Substitutions in an antibody Fv directed at a Comamonadaceae cupin

The target is a cupin domain-containing protein from Comamonadaceae, or possibly one domain of it. Its sequence is: METLPTFDEFRTQALARGADEVLERVWAPGTVLELHTHPFDADALVVQGEMWLGEDGRERRLLAGDTFQLPAGKPHTERYGAEGATYWVARRNV

The antibody variable fragment (Fv) starts from: VH: QVQLVESGGGVVQPGRSLRLSCAASGFKFRMHEMHWVRQAPGKGLEWVAVMLEDSGVKDYVDSVKGRFTISRDNSKNTLYLQMNRLRAEDTAVYYCARFDNIVTGDSSTHSSGGLDVWGQGTTVTVSS VL: DIQMTQSPSSLSASVGDRVTITCRASQGVKKLLGWYQQKPGKAPKRLIYAASRLSSGVPSRFSGSGSGTEFTLTISSVQPEDFVTYYCLQGYSLLHTFGGGTKVEIK

A model of the two together, with the target as the first chain:
């Protein structure tokens, strides 16, 4: 991706699409989040570092510029690379 | 008004169990990461455990791993701490605390909001 | 675990003095550090989040600075109600860590 949006640009766009809140999440190197769900829709943009998102029995690698979407109740795993990762996430109550 | 109220503290002998509860009101409990923090008499604050918005992701300070279990019931807006095999060093005031998601009006947040709402604590005393 | 070394453990000051409290992390925590105030017998209260951002309702005499491994809480002109205990907290890892605390005492 040539350039990422700023946090404020991401937040403004997400709120306009109906997000209830917009957060930055910073994850330390080597963090592993085992299989879990959350009770809200999540729509995220990775802005720094490296992570692997596991869903439906498969993992995919995500770097700065990559996005992921997780509906409320979707089981998933996350693991974070040697430098950690940061993403911005729009969350919507369902 | 946003409120957290702990309960379930008491005086118990070593090796016994207690379950602490933290009743939440005035906010969407299921949208927030929740924490337990304790403070032994005359000592500083010690972080104990976290439970993310989901009931599956949690972590603990090493001294309580394998003995304490954090859990939540979003339908009851309640956070729990099950404390098994209690030791004298577990004697403390136990606080529950809410992780701040930063409301939509504050566009300047780029990282942890920290613990913005605290209960008044419940006292656990472990003595023979 | 990320260790937080808070200094000093106590200090004496007069009303109107400038007070500086430092926390040093054993590894970089970016800006994921907060400062908390605790009055005797009361729950802690958040003063600063994200290293430098003032919580709502906190007087502007409080300020925070730092990034990575070294962080400072400053009280520009200490008031009578400020003679209490302060803690830093890192939230970079899932496992959070408090500093050891700083008691600010009246001289």
């Amino acid at each position: 991706m040539e350039t990422l949006p700023t946090f404020d640009e991401f937040r403004t766009q997400a709120l306009a699409r109906g997000a209830d809140e917009v957060l930055e999440r910073v994850w330390a190197p080597g963090t592993v989040l085992e299989l879990h769900t959350h009770p809200f829709d999540a729509d995220a943009l990775v802005v720094q570092g490296e992570m692997w998102l596991g869903e439906d029995g498969r993992e995919r690698r995500l770097l700065a510029g990559d996005t992921f979407q997780l509906p409320a109740g979707k089981p998933h795993t996350e693991r974070y690379g040697a430098e950690g990762a940061t993403y911005w996430v729009a969350r919507r109550n369902v | 008004q946003v409120q957290l109220v702990e309960s379930g503290g008491g005086v118990v002998q070593p090796g016994r169990s207690l379950r602490l509860s933290c009743a939440a009101s005035g906010f969407k409990f299921r949208m927030h990461e929740m924490h337990w923090v304790r403070q032994a008499p005359g000592k500083g604050l010690e972080w104990v455990a976290v439970m993310l918005e989901d009931s599956g992701v949690k972590d603990y300070v090493d001294s309580v791993k394998g003995r304490f279990t954090i859990s939540r019931d979003n339908s009851k807006n309640t956070l729990y701490l099950q404390m098994n095999r209690l030791r004298a060093e577990d004697t403390a005031v136990y606080y529950c605390a809410r992780f701040d998601n930063i409301v939509t009006g504050d566009s300047s947040t780029h990282s942890s909001g920290g613990l913005d709402v605290w209960g008044q604590g419940t006292t656990v005393t472990v003595s023979s | 675990d990320i260790q937080m070394t808070q200094s000093p453990s106590s200090l004496s000051a007069s009303v109107g003095d400038r007070v500086t409290i430092t926390c040093r992390a054993s590894q970089g925590v970016k800006k994921l550090l907060g400062w908390y105030q605790q009055k005797p017998g009361k729950a802690p209260k958040r003063l600063i989040y994200a290293a430098s951002r003032l919580s709502s309702g906190v007087p502007s005499r409080f300020s925070g600075s730092g990034s990575g491994t070294e962080f400072t809480l400053t009280i520009s002109s200490v008031q009578p109600e400020d003679f209490v205990t302060y803690y830093c907290l890192q939230g970079y890892s899932l496992l959070h860590t408090f500093g050891g605390g700083t008691k600010v005492e009246i001289k």

The site spans the target strand from E21 to W27, the stretch from L33 to F40, and the C-terminal residues around R91, with a helix bearing F7 and D8 alongside. Numbering is sequential along each chain. Binder residues and substitutions are labelled heavy or light, and unlabelled residues belong to the target. All structures and effects are computed, and none has experimental confirmation. Each candidate is compared with the parent sequence, the best design up to that point.

The first candidate is heavy M31L + D54R + N101H. The methionine packs on E21, F40 and N93, the aspartate lies against H36 through H38, and the asparagine hydrogen-bonds to E21 and touches L23. This variant is predicted to bind more tightly and becomes the parent sequence. Heavy L31 packs on F40 and V94, while heavy H101 keeps only the L23 contact. Heavy R54 forms a salt bridge with E78 and hydrogen bonds to H36 and Y87. These plausibly outweigh its proximity to the like-charged R25, although its contribution is not isolated.

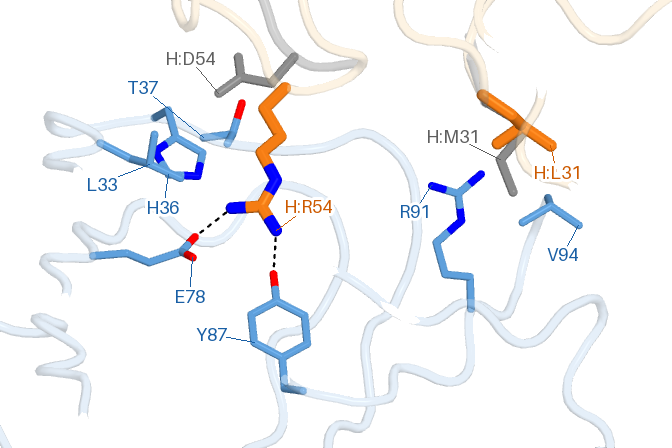
Heavy D54R and M31L near H36, E78, Y87 and V94, with old side chains gray, new ones orange and target residues blue. Only one of the repeated predictions is pictured each time, with dashes for its possible hydrogen bonds; the discussion ignores those that don't recur across predictions.

The next candidate is heavy L52I + H101T + G105S + S107R. The leucine packs on W27, the histidine on L23, and the glycine and serine graze D8. Per the model, binding drops sharply, and the parent sequence stays. No reliable complex emerges, so the loss cannot be traced to a particular contact.

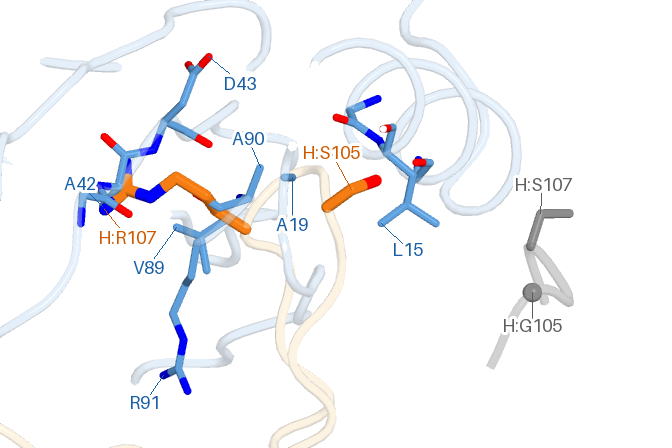
Heavy S107R and G105S overlaid on the parent pose, near R11, A14, D41 and D43.

Heavy E53W + S107I replaces a glutamate that pairs with R25 and R91 and packs on F40, along with the serine near D8. Predicted affinity falls steeply, and the candidate is dropped. Its placement on the target is uncertain, but a bulky, neutral indole probably suits the two arginines poorly, since it cannot balance their charge.

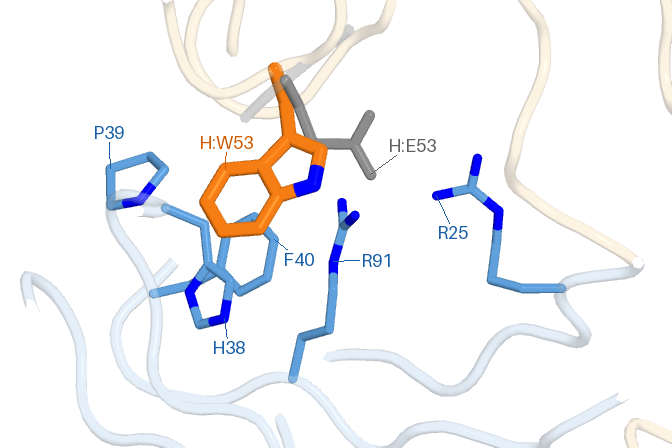
Heavy E53W overlaid on the parent pose, with R25, F40 and R91.

In heavy E33Q + S55R, the original glutamate forms a salt bridge with R25 and the serine makes a backbone hydrogen bond with T37. The model estimates greatly diminished binding, so neither substitution is kept. There is no dependable pose to inspect. Glutamine preserves size but not charge, and removing an acid while adding an arginine may be costly near this basic patch.

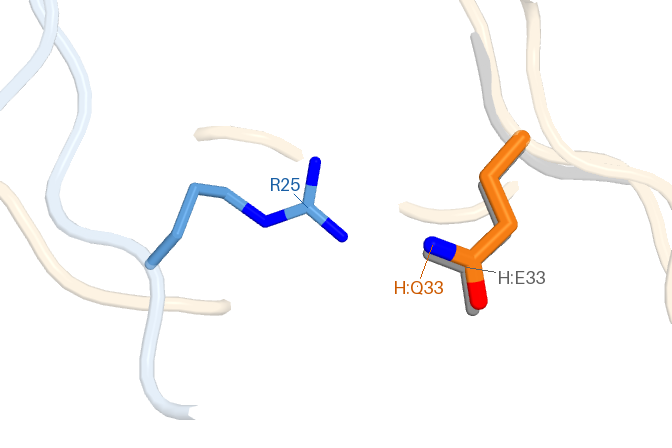
Heavy E33Q overlaid on the parent pose beside R25.

Heavy S55N + V57I + F99H + light L95K alters the same serine, a valine resting on H36, and two residues without steady target contact. With these applied, binding is expected to go up, and the candidate becomes the parent sequence. Heavy N55 keeps the backbone bond to T37, and the larger heavy I57 covers L33, E34 and H36, a plausible source of the gain. The other two positions still make no steady contact. Hydrogen bonds also appear from heavy H101 to E21 and from light K30 to Q48.

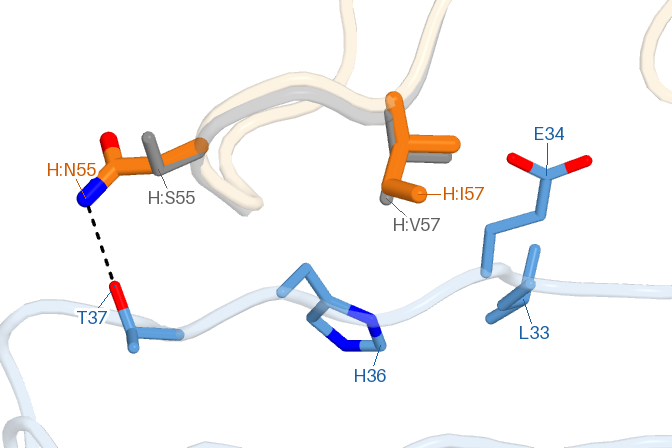
Heavy V57I and S55N with L33, E34, H36 and T37.

Heavy S107I + S108G + light Y92Q changes two serines with no stable target contact and a tyrosine lying across V26, A28 and P29. The modelled binding is much looser, and the parent sequence is retained. Light Q92 reaches only A28, and heavy R30 and L31 lose contacts with V94. The aromatic ring likely covers this nonpolar surface better than an amide does, though the heavy-chain substitutions may contribute.

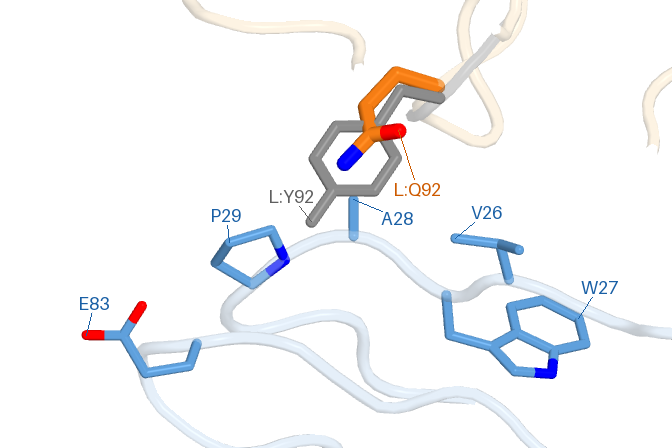
Light Y92Q with V26, A28 and P29.

Heavy E53L + S108F + light L32Y replaces the glutamate bridging R25 and R91, a serine without steady contact, and a leucine packed on V26. Computed binding moves far downward, and the candidate is discarded. The model cannot place it with confidence. As with tryptophan at heavy position 53, loss of the negative charge is a reasonable suspect, but the two added aromatic rings cannot be excluded.

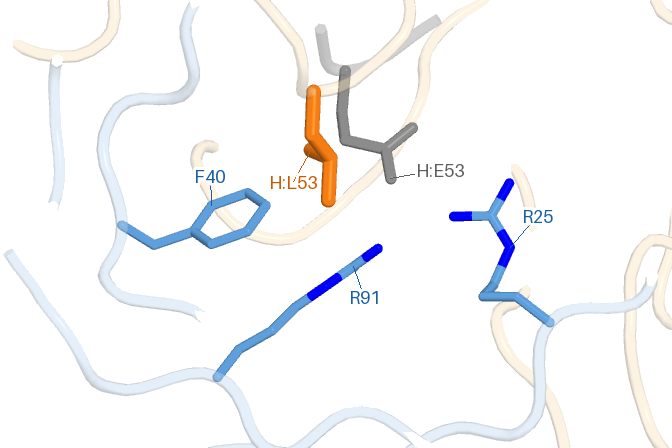
Heavy E53L with R25, F40 and R91.

In heavy L31M + R54S + T109K, the leucine starts against F40 and V94, the arginine bonds with H36, Y87 and E78, and the threonine packs on F7. Predicted affinity falls, leaving the parent sequence in place. Heavy M31 recovers its original contacts, and heavy K109 gains a salt bridge with E24, but heavy S54 merely packs on H36. The new ion pair apparently does not make up for the lost arginine network and altered packing.

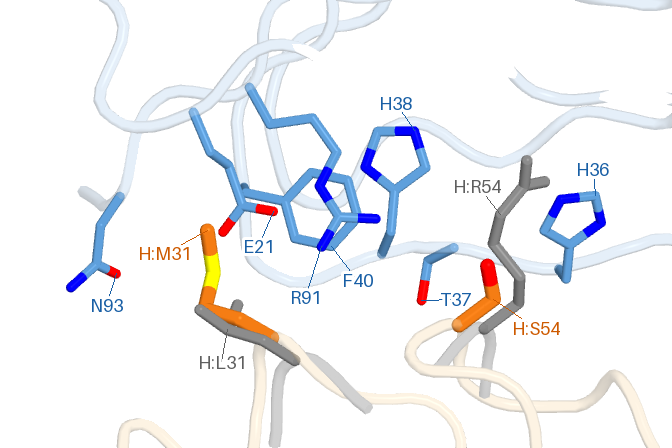
Heavy R54S and L31M with E21, H36, F40, R91 and N93.

Heavy E33V + G105P + light K30D involves the glutamate paired with R25, the glycine skimming D8, and the lysine hydrogen-bonded to Q48. The model estimates a large loss of binding, and nothing is carried forward. No trustworthy pose is obtained. Like glutamine, valine at heavy position 33 cannot pair with R25, although the proline or the charge reversal could also be responsible.

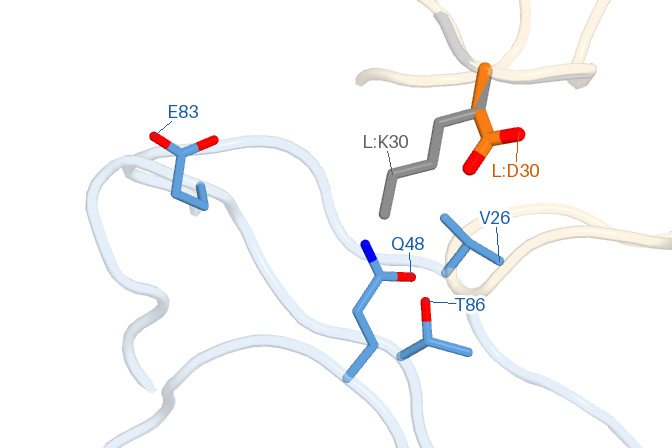
Light K30D overlaid on the parent pose, near V26, Q48, E83 and T86.

Heavy D106Y + S108K changes an aspartate that brushes D8 and a serine with no steady partner. If these are applied, binding is expected to go down substantially, so the parent sequence stands. The tyrosine only grazes D8 and the lysine only grazes E24, while the bonds from heavy H101 to E21 and light K30 to Q48 disappear. These contacts scarcely explain so large a loss, and a change in the shape of the heavy CDR3 loop is possible.

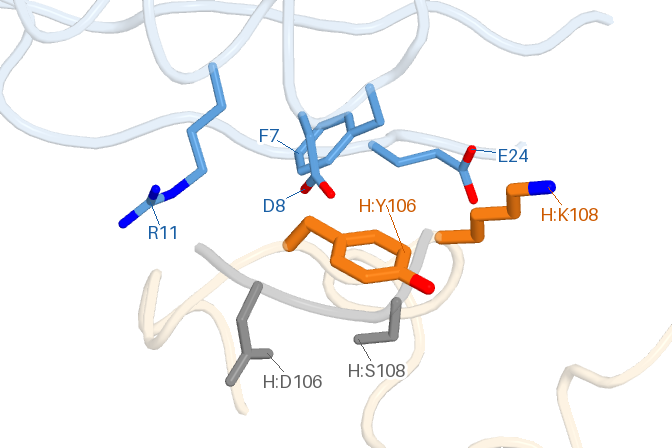
Heavy D106Y and S108K near F7, D8 and E24, with the parent overlaid on the new pose.

Heavy V103I + S111D replaces a valine packed on L23 and a serine with a backbone hydrogen bond to E24. The variant is predicted to bind more loosely and is set aside. Heavy I103 packs on E21 instead, and heavy D111 puts a negative charge beside E24. Repulsion may add to the cost of losing the serine's bond, and hydrogen bonds to E21 and V94 are also lost.

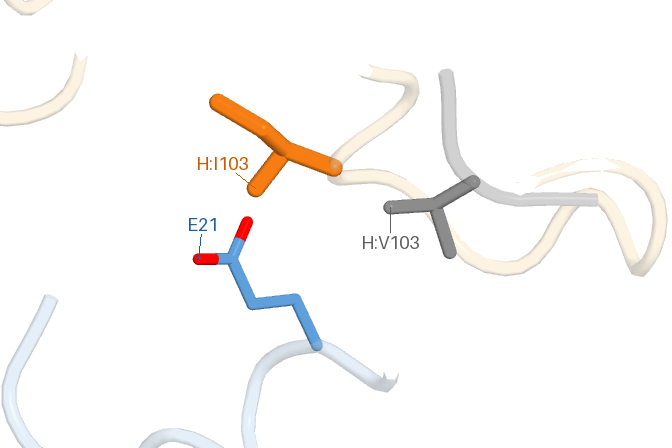
Heavy V103I beside E21, with the parent overlaid on the new pose.

Heavy L31M + T104V + S111A alters the leucine on F40 and V94, a threonine lightly touching F7 and D8, and the serine bonded to E24. Per the model, binding moves downward, and the parent sequence is unchanged. Heavy M31 packs broadly around F40 but leaves V94, and heavy V104 has no steady contact. Heavy A111 touches E24 without a hydrogen bond, and heavy H101 loses its bond to E21. The missing polar contacts may outweigh the wider methionine packing.

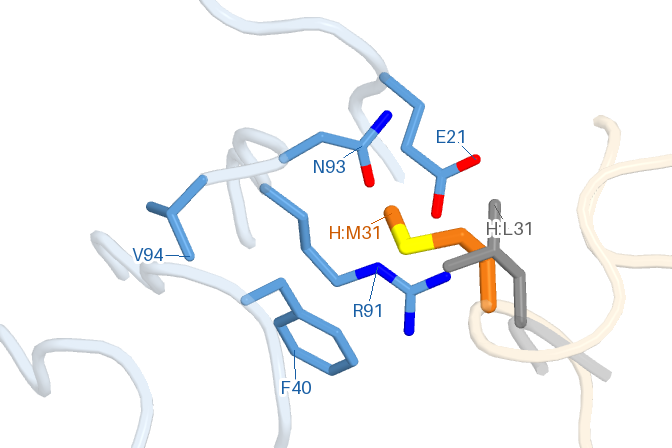
Heavy L31M with E21, F40, R91, N93 and V94.

Heavy G56S + I102T changes two residues that have no steady contact with the target. Predicted affinity rises, and this candidate becomes the parent sequence. Heavy S56 hydrogen-bonds to the L35 backbone, and neighbouring heavy N55 gains packing and a further bond at T37. Heavy T102 only brushes L23, and the light K30 bond to Q48 is lost. Small polar side chains appear to suit the exposed backbone of this target loop, though the two substitutions are not tested apart.

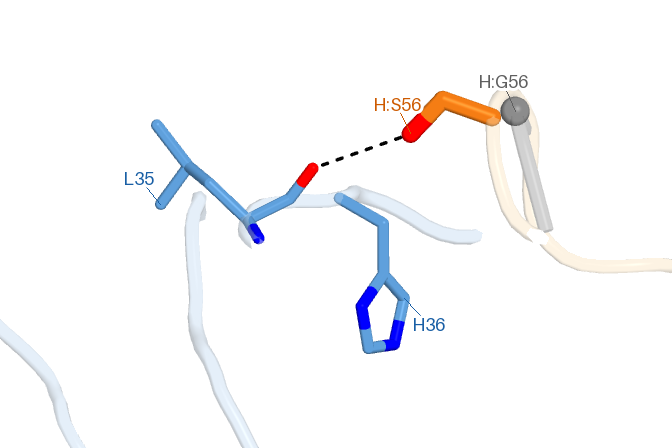
Heavy G56S with L35 and H36.

In heavy R54Q + N55L + S107I, the arginine initially engages H36, H38, E78 and Y87, the asparagine bonds to T37, and the serine grazes F7. The model estimates diminished binding, and the candidate is not kept. Heavy Q54, like serine before it, only packs on H36. Heavy L55 retains just the backbone bond to T37, and the heavy S56 bond to L35 vanishes. New packing of heavy I107 on F7 and E24 seems insufficient to replace this polar network.

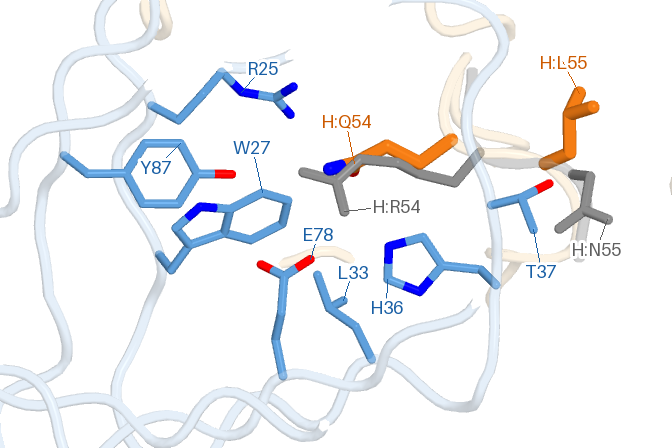
Heavy R54Q and N55L with H36, T37, E78 and Y87.

Heavy S111N + light L94T replaces a serine, now packed on V26 and bonded to its backbone, and a leucine at the fringe of W27 and L33. With these applied, binding is expected to go down, so the parent sequence remains. Heavy N111 contacts E24 instead, through packing and a backbone hydrogen bond, and light T94 only skims W27. Together with the aspartate and alanine variants, this suggests that a small hydroxyl side chain best fits this strand.

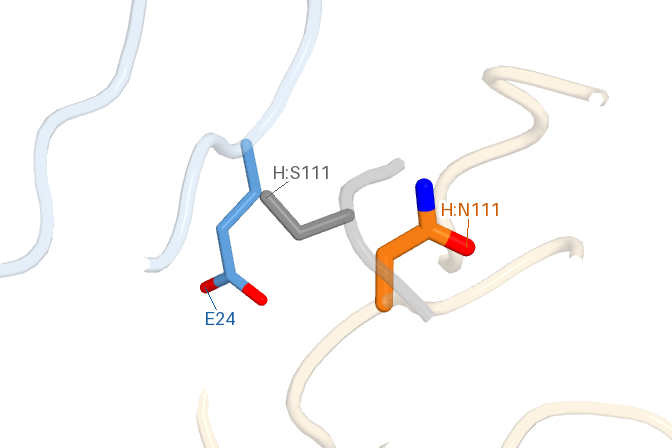
Heavy S111N beside E24, with the parent overlaid on the new pose.

Heavy R30A + L52Q changes an arginine that hydrogen-bonds to the backbones of P39, N93 and V94, and the leucine packed on W27. The variant is predicted to bind far more loosely and is dropped. Heavy A30 just reaches P39, heavy Q52 makes only glancing contact with R25 and W27, and heavy N55 stops packing on T37. Both the lost hydrogen bonds and the weakened hydrophobic contact probably matter.

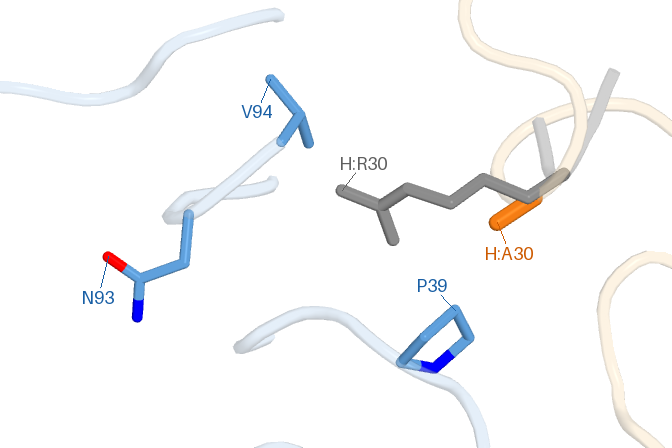
Heavy R30A with P39, N93 and V94.

Heavy I57L + T104R + G105P alters the isoleucine covering L33, E34 and H36 and two residues lightly touching R11. Computed binding moves sharply downward, and the parent sequence is retained. Heavy L57 keeps the same partners. Heavy R104 pairs with D8 but sits near the like-charged R11, heavy P105 packs on F7 and E24, and heavy N55 loses some of its hold on T37. Repulsion or a distorted loop may cancel the added contacts.

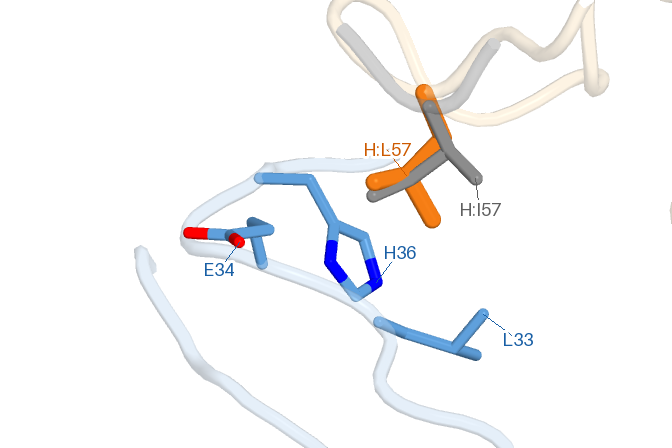
Heavy I57L with L33, E34 and H36.

The best design overall carries heavy M31L + D54R + S55N + G56S + V57I + F99H + N101H + I102T + light L95K. It has a confidently modelled interface and is predicted to bind far better than the starting Fv. Its sequence is: VH: QVQLVESGGGVVQPGRSLRLSCAASGFKFRLHEMHWVRQAPGKGLEWVAVMLERNSIKDYVDSVKGRFTISRDNSKNTLYLQMNRLRAEDTAVYYCARHDHTVTGDSSTHSSGGLDVWGQGTTVTVSS VL: DIQMTQSPSSLSASVGDRVTITCRASQGVKKLLGWYQQKPGKAPKRLIYAASRLSSGVPSRFSGSGSGTEFTLTISSVQPEDFVTYYCLQGYSLKHTFGGGTKVEIK

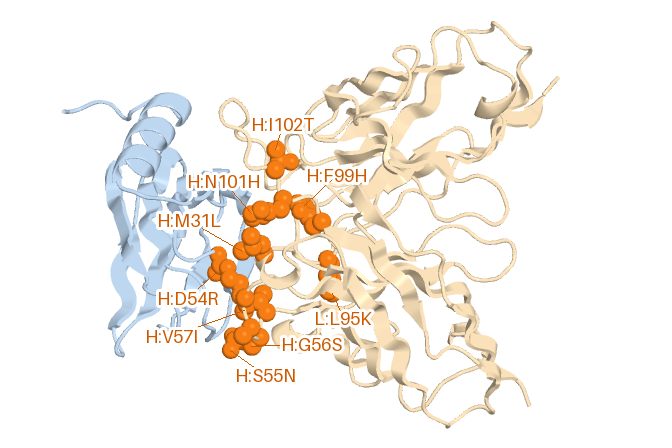
The final complex, with the target pale blue, the binder pale orange and side chains that differ from the start as orange spheres.

The predictions, all drawn from combined substitutions, favor acidic side chains at heavy positions 33 and 53 facing the R25 and R91 patch. They favor arginine at heavy 54, reaching E78, H36 and Y87, and at heavy 30, reaching the backbone around P39 and V94. Small polar residues at heavy 55, 56 and 111 suit the backbone at T37, L35 and V26, and heavy H101 supplies a bond to E21. Nonpolar contact comes from heavy L31 on F40, heavy L52 on W27, heavy I57 on L33, heavy V103 on L23, and light L32 and Y92 around V26. The predictions disfavor neutralizing either glutamate, shortening either arginine, or placing an acid beside E24. They also disfavor bulky, basic or proline substitutions at heavy 104 to 109, where added contact with the F7 helix never accompanies a predicted gain.